# Fitting a minibinder to a ribbon-helix-helix protein

The surface this binder covers is mostly helical, a patch of nonpolar and aromatic side chains accompanied by glutamates and arginines. It belongs to our target, a ribbon-helix-helix domain-containing protein.

Target sequence: MRTQRKRSLSIAGHRTSVSLEEPFWTGLREIAAERNLPLTALIAEIDLARAEDNLSSALRLHVLAHYRAMAGRSA

The 79-residue minibinder meets it mainly through helices 3 and 4.

Starting binder: SLPSKASIRRFANEIRERLIANGISPEEAQKAAKEIENEENLTLESLFAIVAHPHPKMTPEQRQQFMAFVVKKYDELNQ

Predicted complex (target, then binder):
Amino acid sequence: MRTQRKRSLSIAGHRTSVSLEEPFWTGLREIAAERNLPLTALIAEIDLARAEDNLSSALRLHVLAHYRAMAGRSA
Amino acid sequence: SLPSKASIRRFANEIRERLIANGISPEEAQKAAKEIENEENLTLESLFAIVAHPHPKMTPEQRQQFMAFVVKKYDELNQ
């Protein structure tokens, strides 16, 4: 259930290993699709802009912020 | 500050019902609800790990609406 899925990705010309629980991978794919971006481009964007030292943490926070924004608009 | 056991139980049941409404088996939905009730430090991260598995029968839109519902209810629980 809380098993992290490690994926090797080519991000900005580097192979990067990212470990996330599957729900967060699904959330990232959904966000990328909405923005018409490849998943690796979205992750590169978050990586470049992050304040967090840990990329996986920044990615989780990005997904959570996305759904929180949606919850605020459903009123 | 911390939600009461009764509030967590009510929250877990709301999640269970919504999972079933989205096509999750009653057995899997009950398992998720029990995991929520047993979680010592319930956070959005741990909650997502419990309830946000890919479900083949949910469309991307249904999943997004479910996740928005989960976040809304979590925020209400912690008011």

All structures and binding effects here are model predictions, not experimental findings. Each mutant is made from, and compared with, the template, meaning the best design so far. Residues belong to the binder unless marked as the target's.

## Glu45Tyr

Q: Glu45, in helix 3, rests against target Arg60. What happens to binding if we introduce Glu45Tyr?

A: Predicted binding stays about the same, so the template stands. Tyr45 still meets target Arg60, reaches target Phe24 and hydrogen-bonds to target Glu21, but the extra contacts bring no clear benefit.

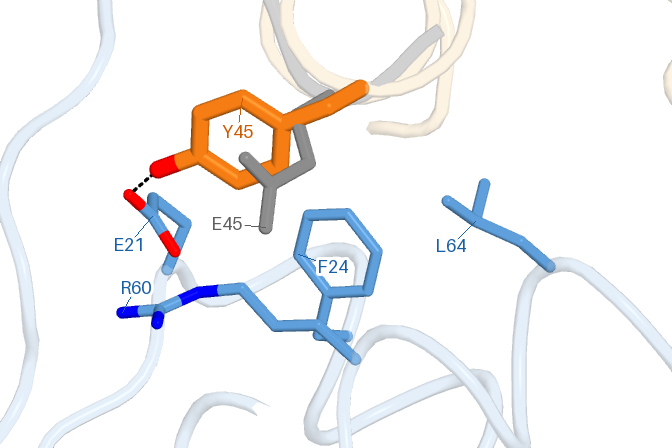
Glu45Tyr, with the old side chain in gray, the new one in orange, and target Glu21, Phe24, Arg60 and Leu64 in blue. Throughout, dashed lines are the polar contacts of just the one model drawn; the text counts only contacts that most of the models share.

## Leu44Gln/Ala49Met/Val71Glu

Q: In helix 3, Leu44 touches target Leu64 and Ala49 touches target Arg2. Val71, in helix 4, meets target Tyr67 and Arg68. Does Leu44Gln/Ala49Met/Val71Glu hurt or help?

A: Neither, by prediction, and the template is unchanged. Gln44 hydrogen-bonds to target Arg68 and the backbone of target Leu64, Met49 reaches target Glu21 and Phe24, and Glu71 forms a salt bridge with target Arg68. Losses elsewhere, including Ala52 against target Pro23, may offset these gains.

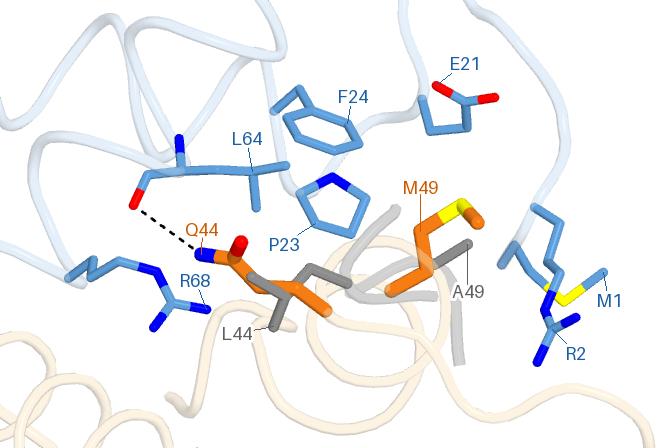
Ala49Met and Leu44Gln, with target residues including Arg2, Glu21, Phe24, Leu64 and Arg68.

## Pro54Phe/Met67Phe/Ala68Asn

Q: Pro54, in helix 3, grazes target Glu22. In helix 4, Met67 lies against target Tyr67, and Ala68 against target Met70 and Ala71. Does Pro54Phe/Met67Phe/Ala68Asn push affinity up or down?

A: Far down, the model predicts, and no reliable binding arrangement emerges. Larger side chains may crowd helix 4 against the target, though no single substitution can be blamed.

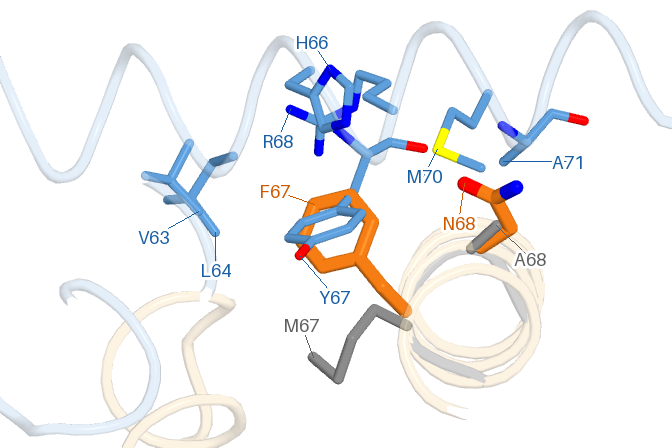
Ala68Asn and Met67Phe laid onto the template's pose, near target Tyr67, Met70 and Ala71.

## Ala68Gly

Q: Ala68Gly removes the methyl group facing target Met70 and Ala71. Is this mutant predicted to bind more strongly?

A: No, it appears comparable, and alanine stays. Gly68 only brushes target Tyr67 and Ala71, suggesting that the methyl's packing contributes little.

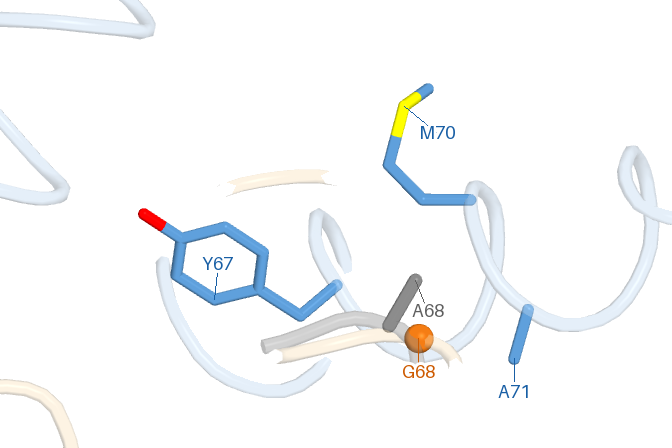
Ala68Gly beside target Tyr67, Met70 and Ala71.

## His53Glu

Q: His53, in helix 3, contacts target Met1. What happens to binding with His53Glu?

A: Predicted binding increases greatly, and this mutant becomes the template. Glu53 has no lasting target contact, but His55 now meets target Pro23 and Thr26, and Phe48 also reaches target Pro23. Arg63 loses its salt bridge to target Glu30. The benefit seems indirect, perhaps from helix 3 settling more snugly.

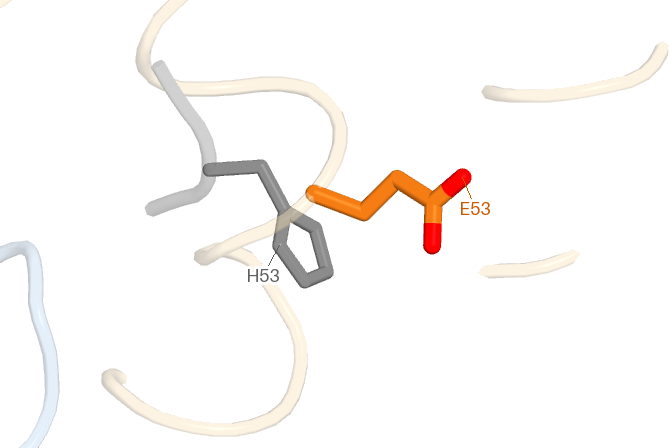
His53Glu, with the old binder laid onto the mutant's pose and no target residue close enough to draw.

## Ser46Phe/Phe48Ser/Pro60Ala

Q: In helix 3, Ser46 skims target Arg2, while Phe48 nestles among target Pro23, Phe24, Leu64 and Tyr67. Pro60, in helix 4, has no regular target partner. Does Ser46Phe/Phe48Ser/Pro60Ala help or hurt?

A: It hurts predicted binding badly. Ser48 retains only target Phe24, while Phe46 and Ala60 hardly engage. Emptying the nonpolar site around Phe48 is the likeliest cause, although that substitution is not tested alone.

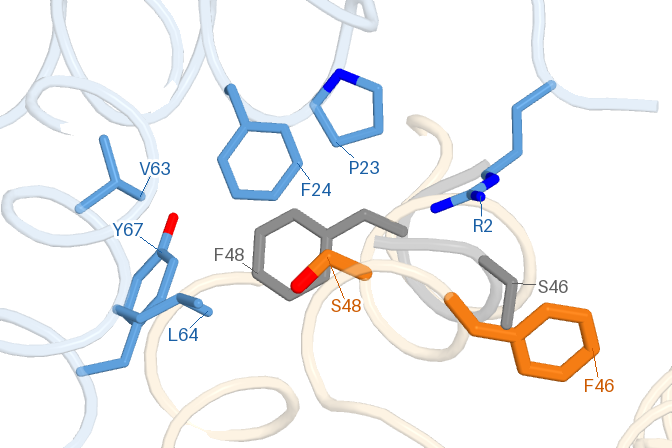
Phe48Ser and Ser46Phe, with target residues including Arg2, Pro23, Phe24, Leu64 and Tyr67.

## Phe48Tyr

Q: Phe48Tyr adds just a hydroxyl to the ring lying among target Pro23, Phe24, Leu64 and Tyr67. Does affinity go up or down?

A: Sharply down, in the prediction. Tyr48 keeps those neighbors, adds target Val63 and hydrogen-bonds to the backbone of target Pro23, so the contacts alone do not explain the drop. Burying a polar hydroxyl may cost more than the hydrogen bond repays.

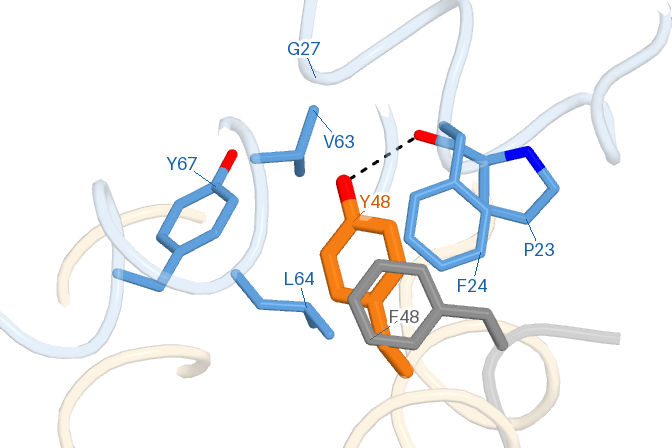
Phe48Tyr among target Pro23, Phe24, Gly27, Val63, Leu64 and Tyr67.

## Phe48Lys/His55Tyr/Gln64Gly

Q: Phe48 occupies that same nonpolar site, His55 in helix 3 touches target Pro23 and Thr26, and Gln64 in helix 4 meets target Glu30 and Met70. Is Phe48Lys/His55Tyr/Gln64Gly predicted to bind more strongly?

A: No, it appears to bind far more weakly, and the model cannot place it with confidence. A charge among nonpolar residues is a plausible cause, but glycine may also loosen helix 4, and tyrosine may fit poorly.

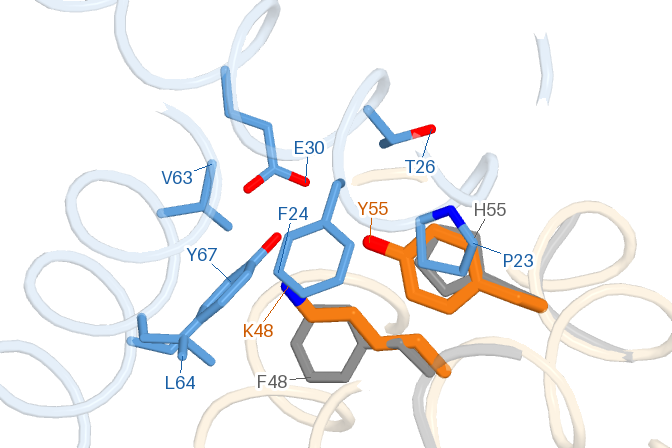
Phe48Lys and His55Tyr laid onto the template's pose, near target Pro23, Phe24, Thr26 and Leu64.

## Glu45Pro/His55Ser/Val71Leu

Q: Glu45 now contacts target Phe24 and Arg60, His55 meets target Pro23 and Thr26, and Val71 meets target Tyr67 and Arg68. What does introducing Glu45Pro/His55Ser/Val71Leu do?

A: Computed binding decreases steeply. Leu71 adds target Leu64, but Pro45 makes only glancing contact and Ser55 loses hold of the target. Proline may disturb helix 3, and serine is probably too short to replace histidine.

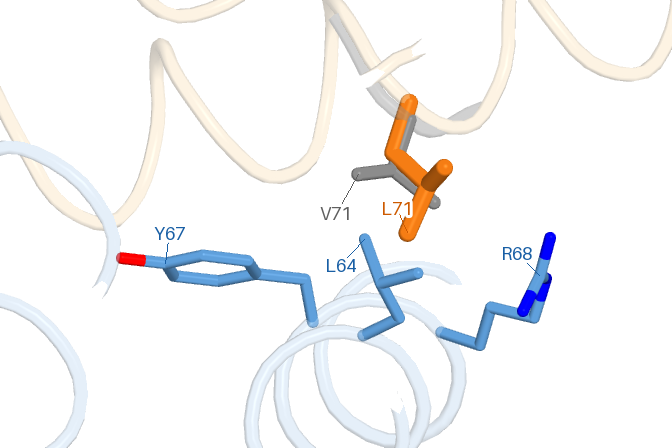
Val71Leu beside target Leu64, Tyr67 and Arg68.

## Ser7Asp/Leu44Phe/Pro56Glu

Q: Leu44 leans on target Leu64, while Ser7 in helix 1 and Pro56 in helix 3 have no consistent target contact. Does Ser7Asp/Leu44Phe/Pro56Glu hurt or help?

A: It helps predicted binding, and all three substitutions join Glu53 in the template. Phe44 still meets target Leu64, while neither Asp7 nor Glu56 finds a stable partner. The broader ring may cover that leucine better, but the acidic residues could act indirectly, so the credit stays with the group.

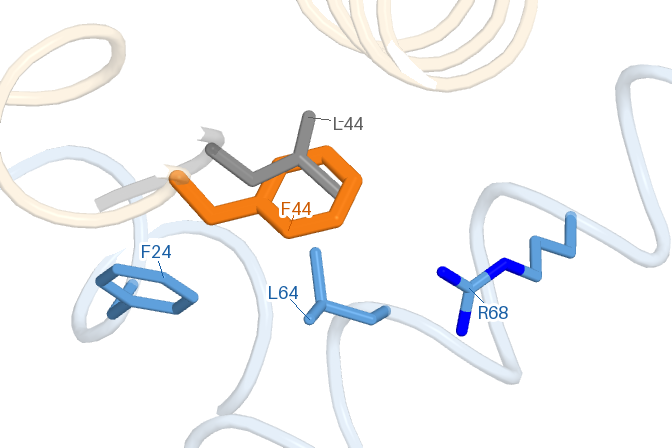
Leu44Phe beside target Phe24, Leu64 and Arg68.

## His55Arg

Q: His55 sits against target Pro23 and Thr26. Does His55Arg move affinity up or down?

A: Predicted affinity goes a long way down, leaving no dependable pose. A long, charged side chain may be unable to reproduce the compact ring's fit.

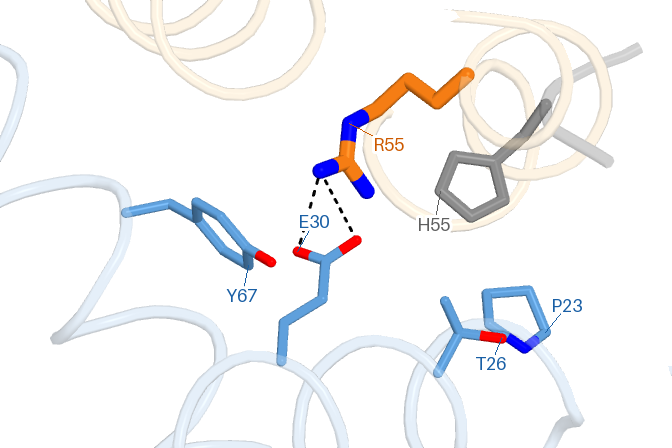
His55Arg with target Pro23, Thr26, Glu30 and Tyr67.

## Ala68Asp

Q: Ala68 faces target Met70 and Ala71. Is Ala68Asp predicted to bind more strongly?

A: No, it appears much weaker, and its position on the target is uncertain. Since glycine is tolerated, the likely trouble is pressing a larger, charged group against nonpolar neighbors.

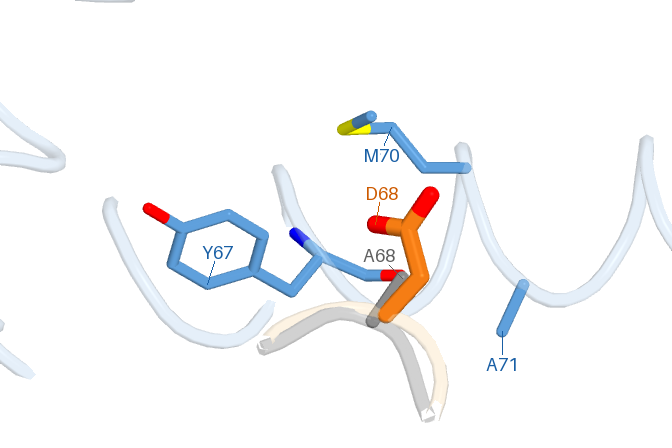
Ala68Asp laid onto the template's pose, beside target Tyr67, Met70 and Ala71.

## Glu35Phe/Ala49Ile/Arg63His

Q: Glu35, in helix 2, has no persistent target contact. Ala49 touches target Arg2, and Arg63 in helix 4 now only grazes target Thr26 and Glu30. What happens with Glu35Phe/Ala49Ile/Arg63His?

A: Modelled binding decreases greatly, and the binder shifts. Ile49 contacts target Arg2, Glu21 and Phe24, Phe35 and His63 offer little contact, and His55 leaves target Pro23. Branched isoleucine might displace helix 3, though its effect is not isolated and an earlier mutant accommodates methionine here.

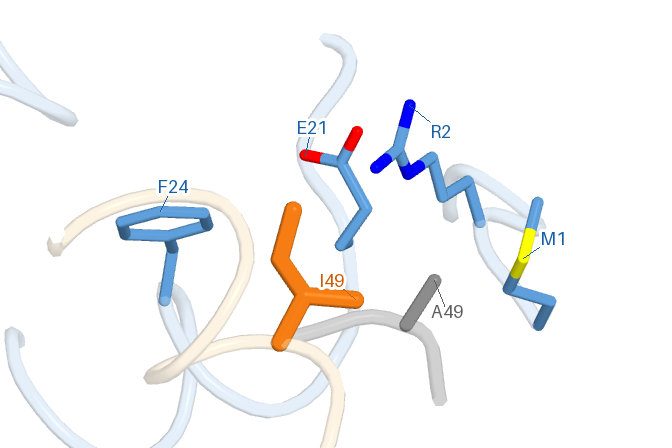
Ala49Ile with target Met1, Arg2, Glu21 and Phe24.

## Ala68Trp/Lys72Phe/Asp75Gln

Q: Along helix 4, Ala68 meets target Met70 and Ala71, Lys72 touches target Ala71, and Asp75 forms a salt bridge with target Arg68. Does Ala68Trp/Lys72Phe/Asp75Gln help or hurt?

A: It hurts considerably, according to the model. Trp68 keeps alanine's partners, but Phe72 and Gln75 scarcely reach the target. The lost salt bridge and the added bulk could both contribute.

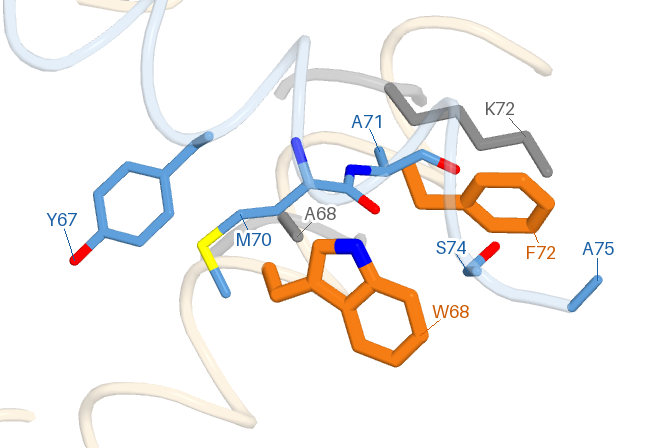
Ala68Trp and Lys72Phe near target Tyr67, Met70, Ala71, Ser74 and Ala75.

## Glu35Val

Q: Glu35 has no firm partner on the target. Does Glu35Val push affinity up or down?

A: Neither direction, the prediction suggests, and glutamate stays. Val35 is equally unengaged, which probably explains the indifference.

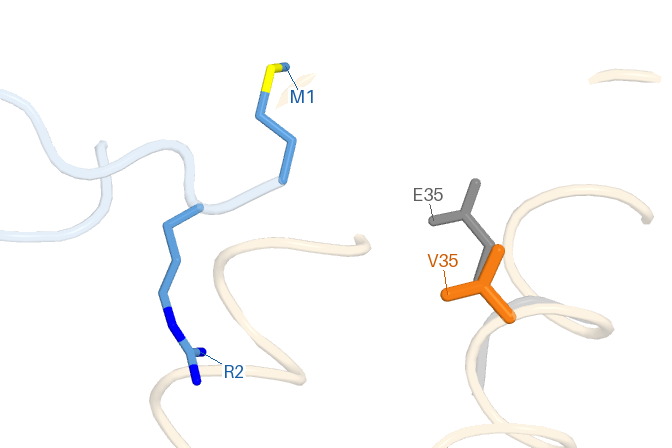
Glu35Val with target Met1 and Arg2.

## Phe44Leu/Phe48Leu/His55Trp

Q: Phe44 touches target Leu64, Phe48 contacts target Pro23, Phe24 and Leu64, and His55 meets target Pro23 and Thr26. Is Phe44Leu/Phe48Leu/His55Trp predicted to bind more strongly?

A: No, it appears far weaker. Leu44 keeps its partner and Trp55 adds target Glu22, but Leu48 holds only target Phe24. As with serine, underfilling the site at position 48 is a reasonable suspect, though the other substitutions may share the blame.

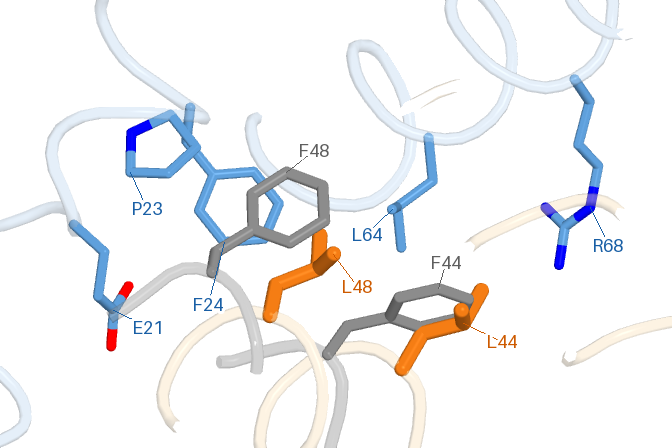
Phe48Leu and Phe44Leu with target Glu21, Pro23, Phe24, Leu64 and Arg68.

## Ser46Thr

Q: Ser46 lightly brushes target Arg2. What happens to binding if we introduce Ser46Thr?

A: Predicted binding stays put, and so does the template. Thr46 makes no sustained target contact, consistent with a peripheral position.

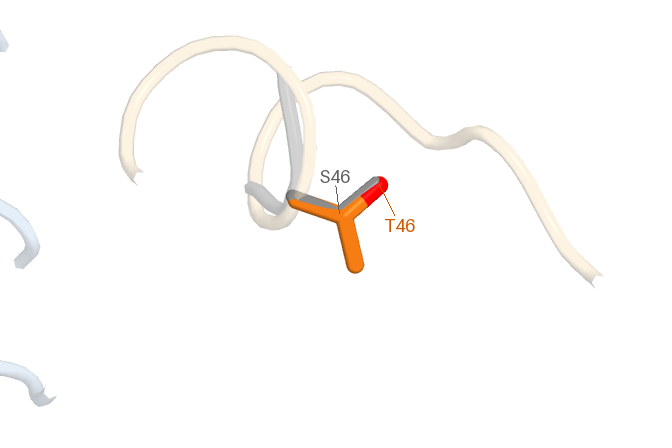
Ser46Thr, with no target residue close enough to draw.

## The resulting design

The best design overall is Ser7Asp/Leu44Phe/His53Glu/Pro56Glu, which has a confidently modelled interface and is predicted to bind far better than the starting binder.

Final sequence: SLPSKADIRRFANEIRERLIANGISPEEAQKAAKEIENEENLTFESLFAIVAEPHEKMTPEQRQQFMAFVVKKYDELNQ

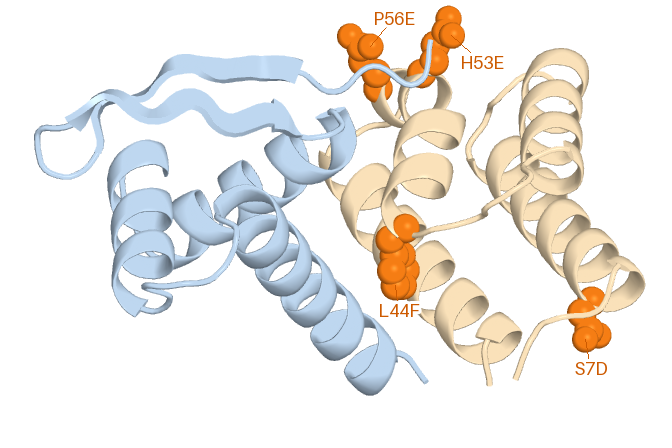
The whole final complex, with the target in pale blue, the binder in pale orange and side chains that differ from the start as orange spheres.

## What this target wants from a binder

On helix 3, the predictions favor phenylalanine at position 48, against target Pro23, Phe24 and Leu64, and histidine at 55, against target Pro23 and Thr26. Every mutant replacing either fares much worse, although only Phe48Tyr and His55Arg are tested alone. Glutamate is strongly preferred to histidine at 53, apparently through an indirect effect. Phe44, over target Leu64, is favored in combination with Asp7 and Glu56.

On helix 4, the predictions favor a small, uncharged residue at 68, either alanine or glycine, opposite target Met70 and Ala71. Met67 and Val71 supply nonpolar contact with target Tyr67. Salt bridges link Asp75 to target Arg68 and the loop residue Glu39 to target Arg2, though their individual value is untested.

Tyrosine at 45, valine at 35 and threonine at 46 make little computed difference. The changes to avoid, by these predictions, are a polar or smaller side chain at 48, arginine at 55, aspartate at 68 and possibly proline at 45. Extra contacts alone are a poor guide: this surface seems to reward side chains whose size and polarity match their surroundings.